Target: 4a-hydroxytetrahydrobiopterin dehydratase, a bacterial protein, with the sequence MKDALPWAEDGAGLHKTFVFDDFKAAIGFTVEVARLAEDADHHPDIDLRWNKVTLTLVTHSAGNKITEKDRSLADRIDKIPAETVALRTQGVFTLDWTA
Starting binder: GKTFRKVVFEKDDPDLVAAFEYEDEETGKEYFVFVFPSPKKKNRYLVVEIEAPLGEDPEKKRGRVRISLLDENDPEDRELLEEYLKISKELASQ

Computed backbone of the complex, before any changes:
């Protein structure tokens, strides 16, 4: 995991880009963000571009404004430990999904 | 056909129900699938599906991230969940 700039705040919401060493780390991070979002019942826009994940937090039901839901989830996302998102694939090939 | 690979997190997560990567040989697209029980909703499963942004310049393409909440009591959702579990168990037995 690489350090990222603080969340930028503007009229469209809270924004932050997280930069990783590779695609698999970005995937692992994206998965953990999805889990936090489900737990909070509040979901960011997730823009995944190879090793970069850009998140946008805004509360549409509040008239597209930043609320405590956005700020709370942003704080939780900042605290995702780098080691919890590391993943790898193992070289096991299974040929058959017949349907 | 499809080629499946086992996906493993370095830190084990006891809530991870299924995880795998596959490539669709017809399109060449690569997908990652992760399944967890919903932390708050009974009989629901969080499914995260990621389509890798393939091509000449993958850094400029937005990857497709689909996040779904499947209901194990819905017949179509249950069938899909069972298929994901089958794939993941098959890979684990390799």
């Amino acid at each position: 995991m690489k350090d990222a700039l603080p969340w930028a705040e503007d009229g469209a919401g809270l924004h932050k880009t997280f930069v990783f060493d590779d695609f698999k780390a970005a995937i692992g991070f994206t998965v953990e963000v999805a889990r936090l979002a489900e737990d909070a019942d509040h979901h960011p826009d997730i823009d995944l571009r190879w090793n970069k994940v850009t998140l946008t937090l805004v509360t549409h039901s509040a008239g597209n404004k930043i609320t405590e839901k956005d700020r709370s989830l942003a704080d939780r996302i900042d605290k995702i430990p780098a080691e919890t998102v590391a993943l790898r694939t193992q070289g096991v090939f299974t040929l058959d999904w017949t349907a | 056909g499809k080629t499946f690979r086992k996906v493993v997190f370095e830190k084990d997560d006891p809530d991870l129900v299924a995880a795998f990567e596959y490539e669709d040989e017809e399109t060449g697209k690569e997908y990652f699938v992760f399944v967890f029980p919903s932390p708050k909703k009974k009989n629901r499963y969080l499914v995260v599906e990621i389509e890798a942004p393939l091509g000449e310049d993958p850094e400029k393409k937005r990857g497709r991230v689909r996040i779904s909440l499947l209901d194990e009591n819905d017949p179509e959702d249950r069938e899909l969940l069972e298929e994901y579990l089958k794939i993941s168990k098959e890979l684990a037995s390799q």

Every structure and outcome below was computed, not measured; each verdict on binding is a prediction that rests on a scored model of the interface.

### Trial 1: F32, L46 and I50

The parent, meaning the best design so far, was at this point the starting binder. The first candidate carried F32->W, L46->F and I50->M, all on the binder's central strands. F32 packed against the target's helix residue I27, I50 against I27 and T30, and L46 against R35 and E38.

Once these three mutations were made, the predicted interaction with the target was severely undermined, so the parent stayed. The model found no reliable placement for the candidate, which leaves no new contacts to read. One possible reason is that tryptophan was too bulky beside I27, but the three changes were never separated.

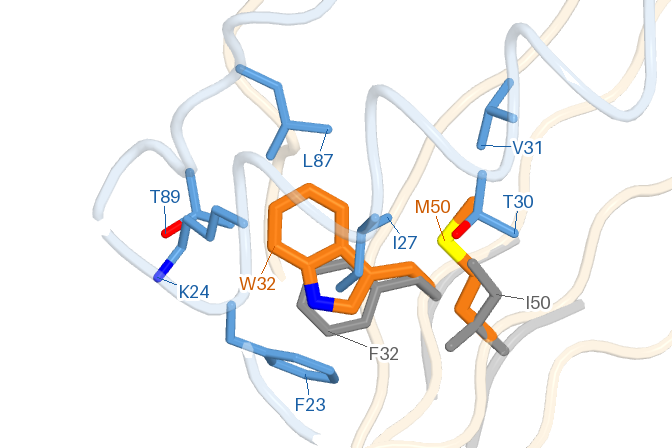
F32->W and I50->M laid onto the earlier design's pose, with old side chains in gray, new ones in orange and target residues such as F23, I27 and T30 in blue. Dashes in these pictures mark polar contacts in a single prediction; a bond that most other predictions lack is treated as absent in the text.

### Trial 2: F9, E10 and E83

The next candidate combined F9->Y, E10->Q and E83->K. On the binder's first strand, F9 packed on the target's L87. In the loop just after it, E10 packed on A86 and paired with it backbone to backbone. E83, on the binder's helix, lay against W97.

So here's the deal with this candidate: it was predicted to bind the target about as well as the parent, which was kept. All three new residues held the old contacts. The bond at position 10 runs through the backbone, which probably explains why losing the side chain's charge cost little.

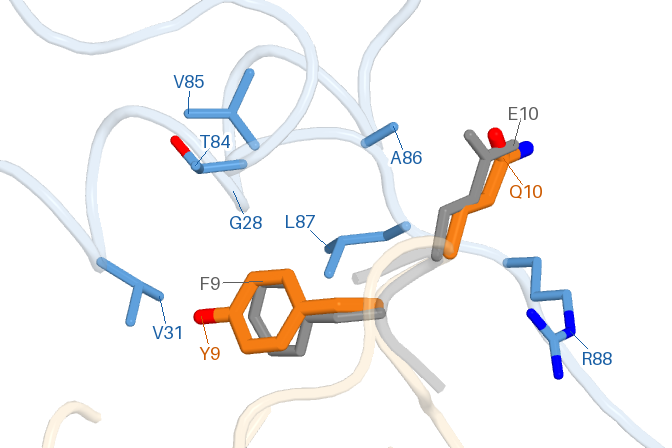
F9->Y and E10->Q near the target's A86, L87 and R88.

### Trial 3: F9 and L46

This candidate paired F9->M with L46->Q. In the parent, F9 packed on L87, while L46 covered R35 and E38 on the target's helix.

Incorporating the two mutations was not expected to alter affinity, and the parent stayed. M9 made only faint contact with G28, A86 and L87. Q46 still packed on E38, reached A34, and its side chain hydrogen-bonded to A34's backbone. A polar residue is a reasonable fit here, since R35 and E38 are themselves charged. Elsewhere, R62 lost its salt bridge with D45, with no clear predicted cost.

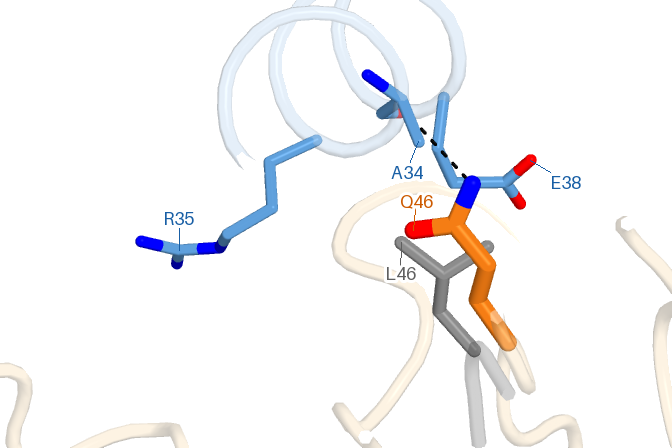
L46->Q beside the target's A34, R35 and E38.

### Trial 4: K40 and I50

Here the mutations were K40->Y and I50->W. K40, in a binder loop, packed on the target's D39 and hydrogen-bonded to its backbone. I50 packed on I27 and T30.

Once both were made, the predicted interaction was severely undermined, and the parent stayed. Again no dependable pose emerged. Tryptophan is much larger than isoleucine and may have been too big for the space facing I27 and T30. Tyrosine also removed a positive charge from an acidic patch, so the blame can't be assigned.

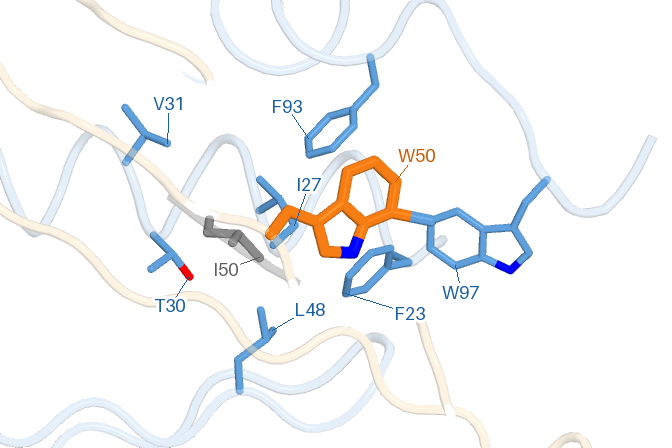
I50->W facing the target's I27, T30 and L48.

### Trial 5: V8 and R62

This candidate carried V8->Q and R62->K. V8, on the first strand, packed on Q90 and paired with R88 through the backbone. R62, in a loop, formed a salt bridge with D45, hydrogen-bonded to the backbone of I46 and packed on D47.

So here's the deal with this one: it was predicted to bind about the same as the parent, which stayed in place. Q8 kept the backbone pairing and now packed on R88. K62 kept only its packing on D47. The binder's K41 gained a salt bridge with E38, which may have helped offset the loss of the one with D45.

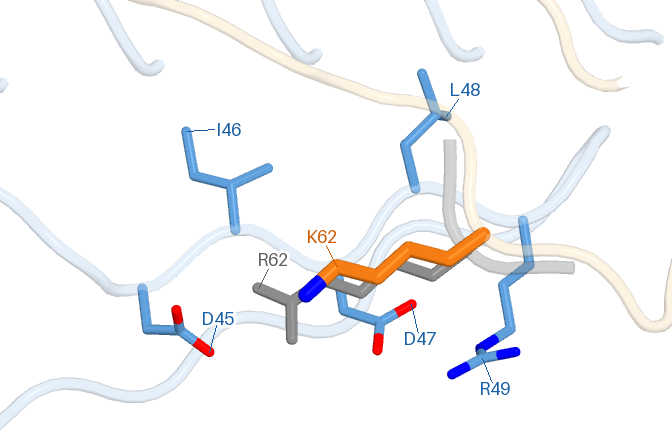
R62->K near the target's D45, I46 and D47.

### Trial 6: K6, V7 and K40

Three mutations came together: K6->L, V7->L and K40->R. K6 packed on Q90 and paired with it through the backbone. V7, also on the first strand, only grazed L87, R88 and T89. K40 touched D39, as before.

Incorporating them was predicted to boost affinity, so this candidate became the parent, and L6, L7 and R40 were carried forward. L6 kept its backbone bond, and L7 added a light touch on K24. R40 formed salt bridges with E38 and D41 and hydrogen-bonded to the backbone of E38. Arginine's positive charge suits this acidic patch, a likely contributor, though no variant isolated it.

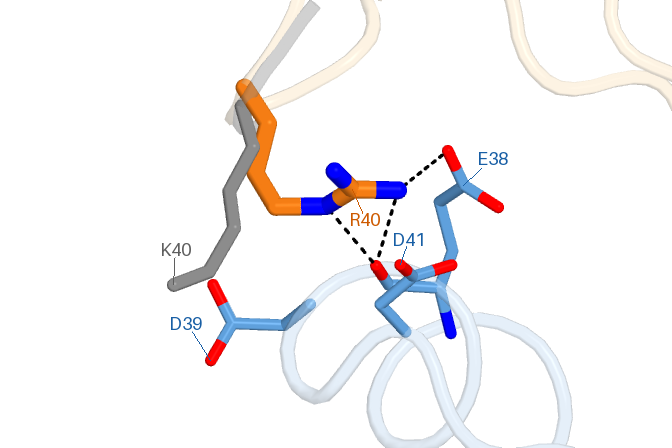
K40->R among the target's acidic residues E38, D39 and D41.

### Trial 7: L7, R40 and R62

The mutations were L7->I, R40->P and R62->L. In the new parent, L7 made light contacts along the target's edge strand, R40 held E38 and D41, and R62 held D45.

Once they were made, the predicted interaction was severely undermined, and the parent stayed. I7 packed on L87, and L62 packed on R49, but P40 made no lasting contact. Both sites had lost the charge that paired with target acids, a plausible cause. Backbone bonds from K2 to L95 and from F4 to F93 vanished too.

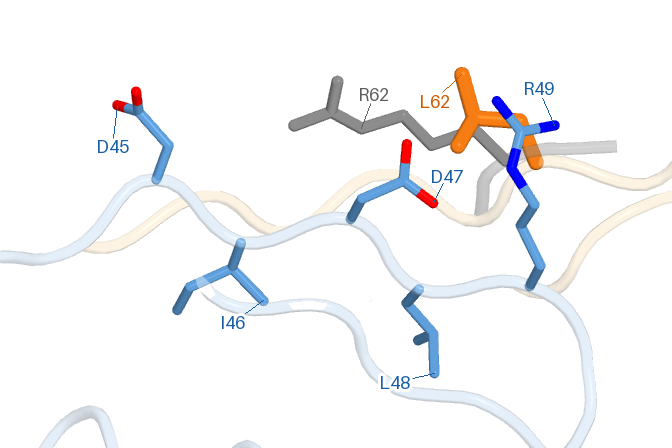
R62->L near the target's D45, D47 and R49.

### Trial 8: I50 and K61

This candidate carried I50->R and K61->E. I50 now packed on I27, T30 and L48, while K61, in the loop before R62, barely met L48 and R49.

So here's the deal with this candidate: it was predicted to bind the target far worse, and the parent stayed. No trustworthy pose came out. A charged arginine is a poor match for the greasy side chains of I27 and L48, which probably hurt, though K61->E was not tested apart from it.

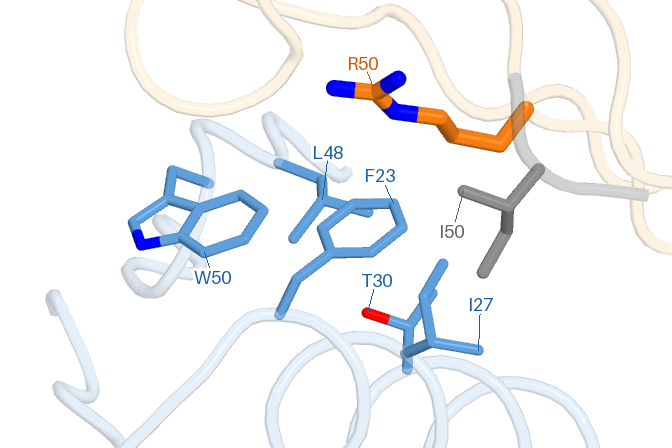
I50->R facing the target's I27, T30 and L48.

### Trial 9: F36 and R62

Next came F36->D and R62->H. F36, on the third strand, packed on the target's V31 and R35. R62 still had its salt bridge with D45.

Incorporating these mutations was predicted to reduce affinity sharply, so the parent stayed. The contacts could not be read with any confidence. Aspartate could in principle attract R35, but it gives up the aromatic ring that covered V31, and that may have weighed more.

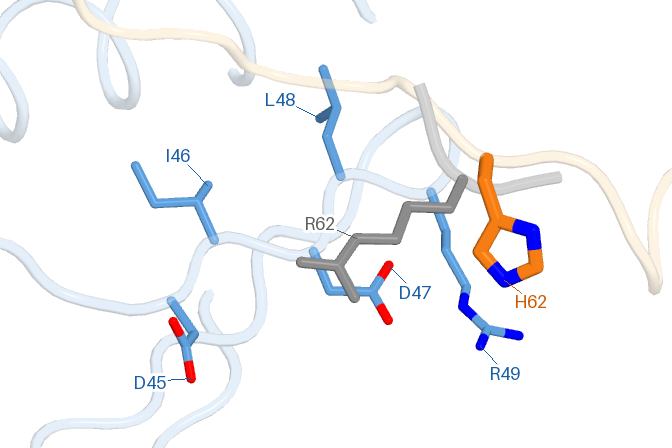
R62->H near the target's D45, I46 and D47.

### Trial 10: D13 and R62

This candidate joined D13->K to R62->Y. D13, in a binder loop, formed a salt bridge with R35. R62 held D45, the backbone of I46 and D47.

Once both were made, the predicted interaction was strengthened. The candidate became the parent, carrying K13 and Y62 forward. K13 paired with E32 and hydrogen-bonded to the backbone of T84, despite sitting near the like-charged R35. Y62 dropped the old contacts and packed on R49, while K61 came to rest on F23. The new pairing with E32 may have helped, but the two mutations were not separated.

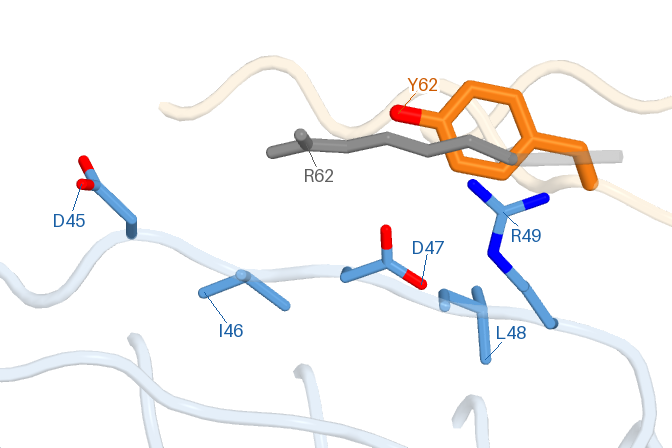
R62->Y near the target's D45, D47 and R49.

### Trial 11: L7, F32 and E56

The mutations were L7->Y, F32->L and E56->M. L7 had only light contacts, F32 packed on F23 and I27, and E56, in a loop, skimmed W50.

So here's the deal with this candidate: it was predicted to bind the target worse, and the parent stayed. Y7 packed on K24, R88 and T89, a gain on paper. L32 kept I27 but lost F23, and M56 had no steady contact. Leucine offers no aromatic ring to F23, which may be part of the loss.

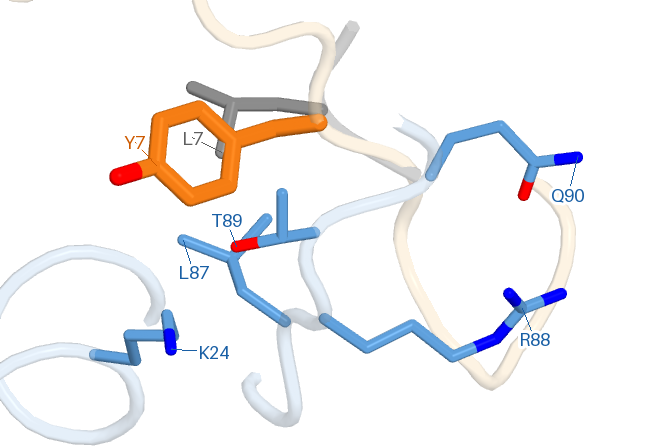
L7->Y beside the target's K24, R88 and T89.

### Trial 12: F32, L46 and L69

Here F32->Y, L46->Y and L69->T were combined. F32 packed on F23 and I27, L46 on R35 and E38, and L69, on the fifth strand, on E38.

Incorporating them was not expected to alter affinity, and the parent stayed. Both tyrosines kept the contacts of the residues they replaced, while T69 lost E38. Tyrosine retains phenylalanine's aromatic ring, which probably explains why position 32 tolerated it.

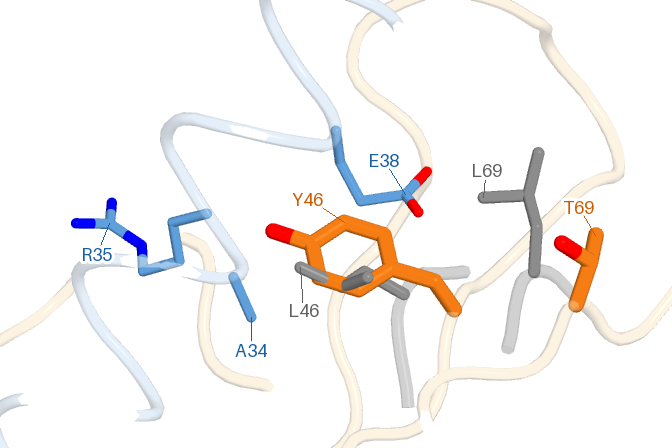
L46->Y and L69->T around the target's A34, R35 and E38.

### Trial 13: R5 and E10

This candidate carried R5->L and E10->L. R5, on the first strand, packed on T89 and V92. E10 now had a salt bridge with R88 as well as its backbone bond with A86.

Once both were made, the predicted interaction was severely undermined, so the parent stayed. L5 kept V92 only. L10 packed on L87 but lost both the salt bridge and the backbone bond. Leucine has no charge to offer R88, a likely part of the cost.

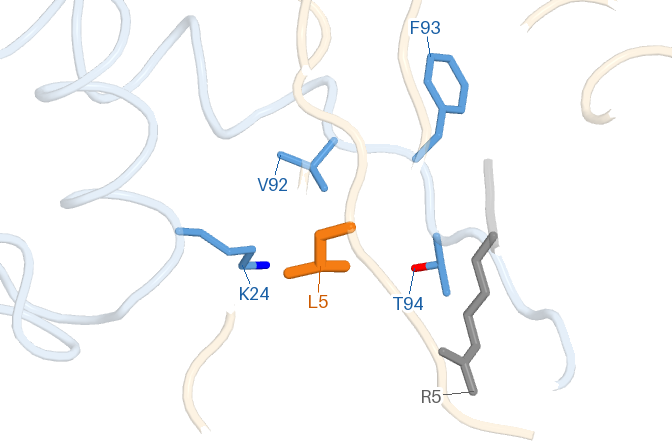
R5->L with the old binder laid onto the new pose, near the target's V92 and F93.

### Trial 14: K2 and K11

The mutations were K2->S and K11->T. K2, near the start of the first strand, brushed T94 and L95. K11, in a loop, packed on T84.

So here's the deal with this candidate: it was predicted to bind the target worse, and the parent stayed. Yet S2 gained a backbone bond with L95, and T11 kept T84 while hydrogen-bonding to the backbone of E83. K61 did lose its packing on F23 and W50, but the contacts don't clearly explain the result.

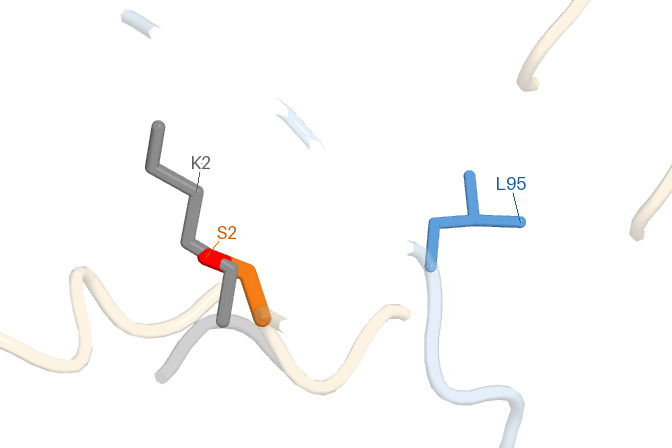
K2->S beside the target's L95.

### Trial 15: F34, F36 and Y62

This candidate combined F34->L, F36->Y and Y62->F. F34, on the third strand, packed on I27, V31 and L87. F36 covered V31 and R35, and Y62 lay on R49.

Incorporating them was predicted to reduce affinity, and the parent stayed. Y36 and F62 kept their contacts, but L34 held only V31. Leucine is smaller than phenylalanine, so reduced cover at position 34 is the likeliest reason.

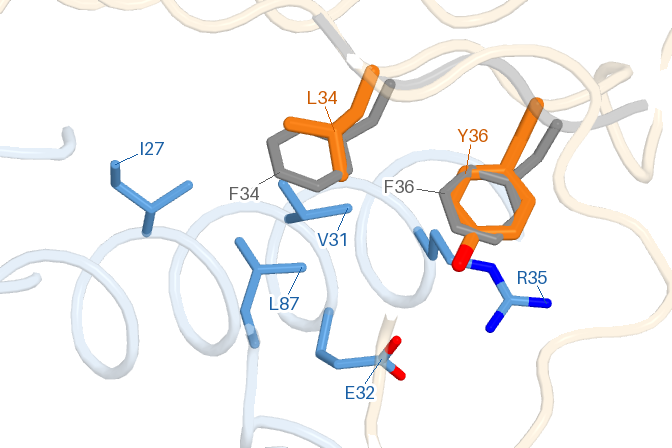
F34->L and F36->Y near the target's I27, V31 and R35.

### Trial 16: V65, L69 and Q94

Next came V65->A, L69->I and Q94->Y. V65, on the fifth strand, packed on T30 and L48. L69 packed on E38, and Q94, near the binder's end, on F93.

Once these were made, the predicted interaction was undermined, and the parent stayed. I69 and Y94 kept their partners, but A65 barely reached T30. Alanine's small side chain probably left L48 less well covered.

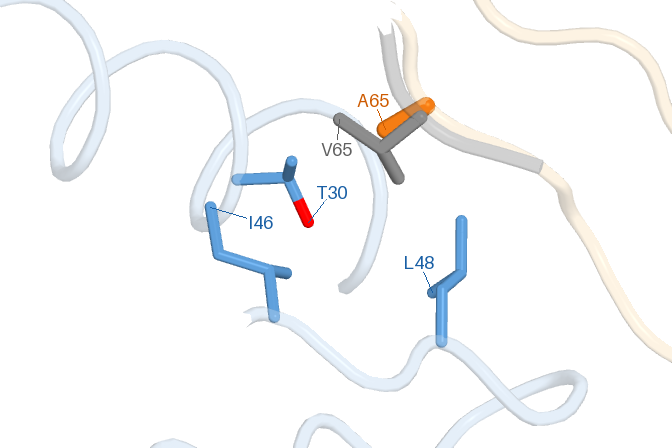
V65->A facing the target's T30 and L48.

### Trial 17: F4, K11 and E83

This candidate carried F4->Y, K11->L and E83->W. F4, on the first strand, packed on L95 and paired with F93 through the backbone. K11 packed on T84, and E83 on W97.

So here's the deal with this candidate: it was predicted to bind about the same, and the parent stayed. Y4 lost the backbone bond but packed on both L95 and W97. L11 kept T84, and W83 had no steady contact. The added packing by Y4 may have balanced the losses.

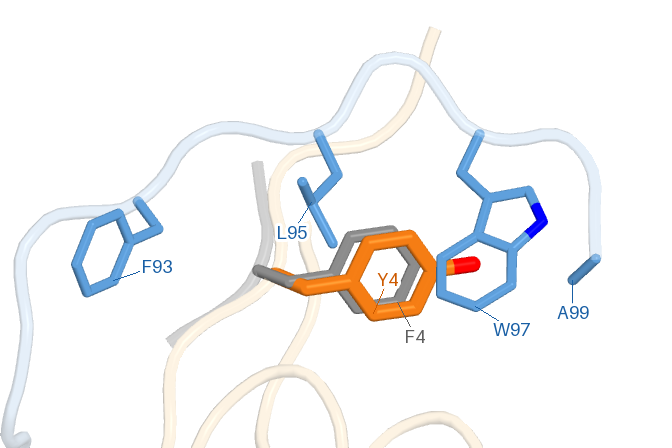
F4->Y near the target's F93, L95 and W97.

### Trial 18: F32 and R40

Here F32->L was joined by R40->V. F32 packed on F23 and I27, while R40 made salt bridges with E38 and D41.

Incorporating both was predicted to reduce affinity sharply, so the parent stayed. No reliable pose resulted. Valine carries no charge to pair with those acids, a probable factor alongside the lost ring at position 32.

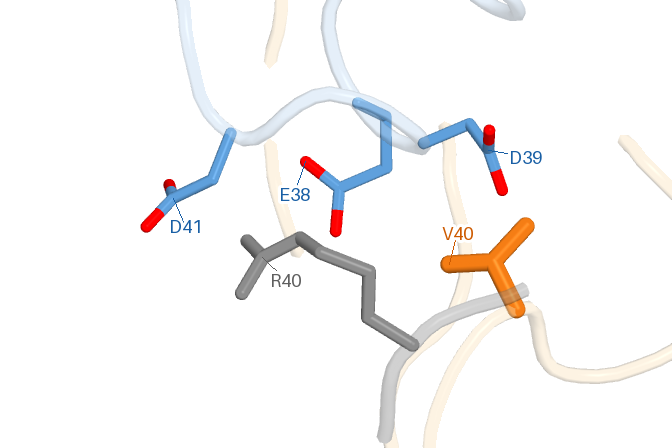
R40->V laid onto the earlier design's pose, near the target's E38, D39 and D41.

### Trial 19: F32, E56 and I87

The mutations were F32->V, E56->V and I87->M. F32 packed on F23 and I27, E56 grazed W50, and I87, on the binder's helix, packed on W97.

Once they were made, the predicted interaction was severely undermined, and the parent stayed. The model gave no dependable contacts. Valine is smaller than phenylalanine and lacks its ring, so poorer cover of F23 and I27 is a reasonable guess.

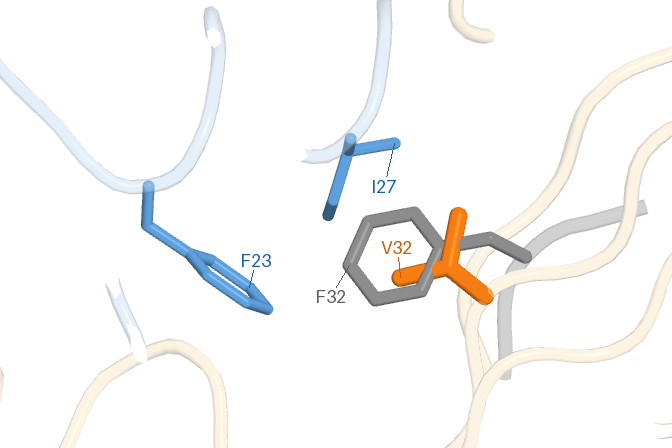
F32->V facing the target's F23 and I27.

### What this target wants from a binder

The best design overall was the candidate from trial 10, predicted to bind far better than the starting binder. It carries K6->L, V7->L, D13->K, K40->R and R62->Y.

Final design: GKTFRLLVFEKDKPDLVAAFEYEDEETGKEYFVFVFPSPRKKNRYLVVEIEAPLGEDPEKKYGRVRISLLDENDPEDRELLEEYLKISKELASQ

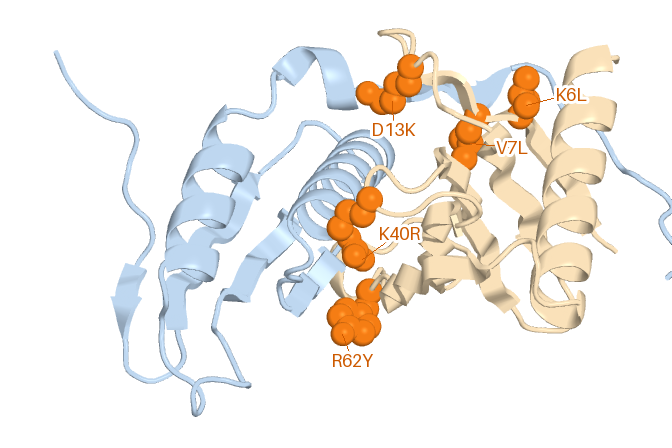
The whole final complex, with the target in pale blue, the binder in pale orange and the side chains that differ from the start as orange spheres.

The predictions favor a greasy, well-fitted center facing the target's F23, I27, T30, V31 and L48. Position 32 wants an aromatic ring of the right size: phenylalanine served, tyrosine was tolerated, and tryptophan, leucine and valine appeared only in losing candidates. Position 50 favors isoleucine, since methionine, tryptophan and arginine all came in candidates that fared far worse. Phenylalanine at 34 and 36 and valine at 65 also look worth keeping, though each was tested only in company.

Around that center, charge matters. Position 40 faces E38, D39 and D41 and favors a positive side chain, arginine above all; tyrosine, proline and valine each accompanied a large loss. Lysine at 13 can pair with E32. Glutamate at 10 can pair with R88, and glutamine was tolerated there, but leucine came with a large loss.

Other places are more forgiving. Position 46 accepted glutamine and tyrosine, and position 9 accepted tyrosine and methionine. Position 62 is less settled: lysine was neutral and tyrosine was part of a gain, but leucine, histidine and phenylalanine came only in losing combinations. What to avoid, above all, is a charge or a badly sized side chain in the greasy center, or an uncharged residue facing the acidic patch at position 40.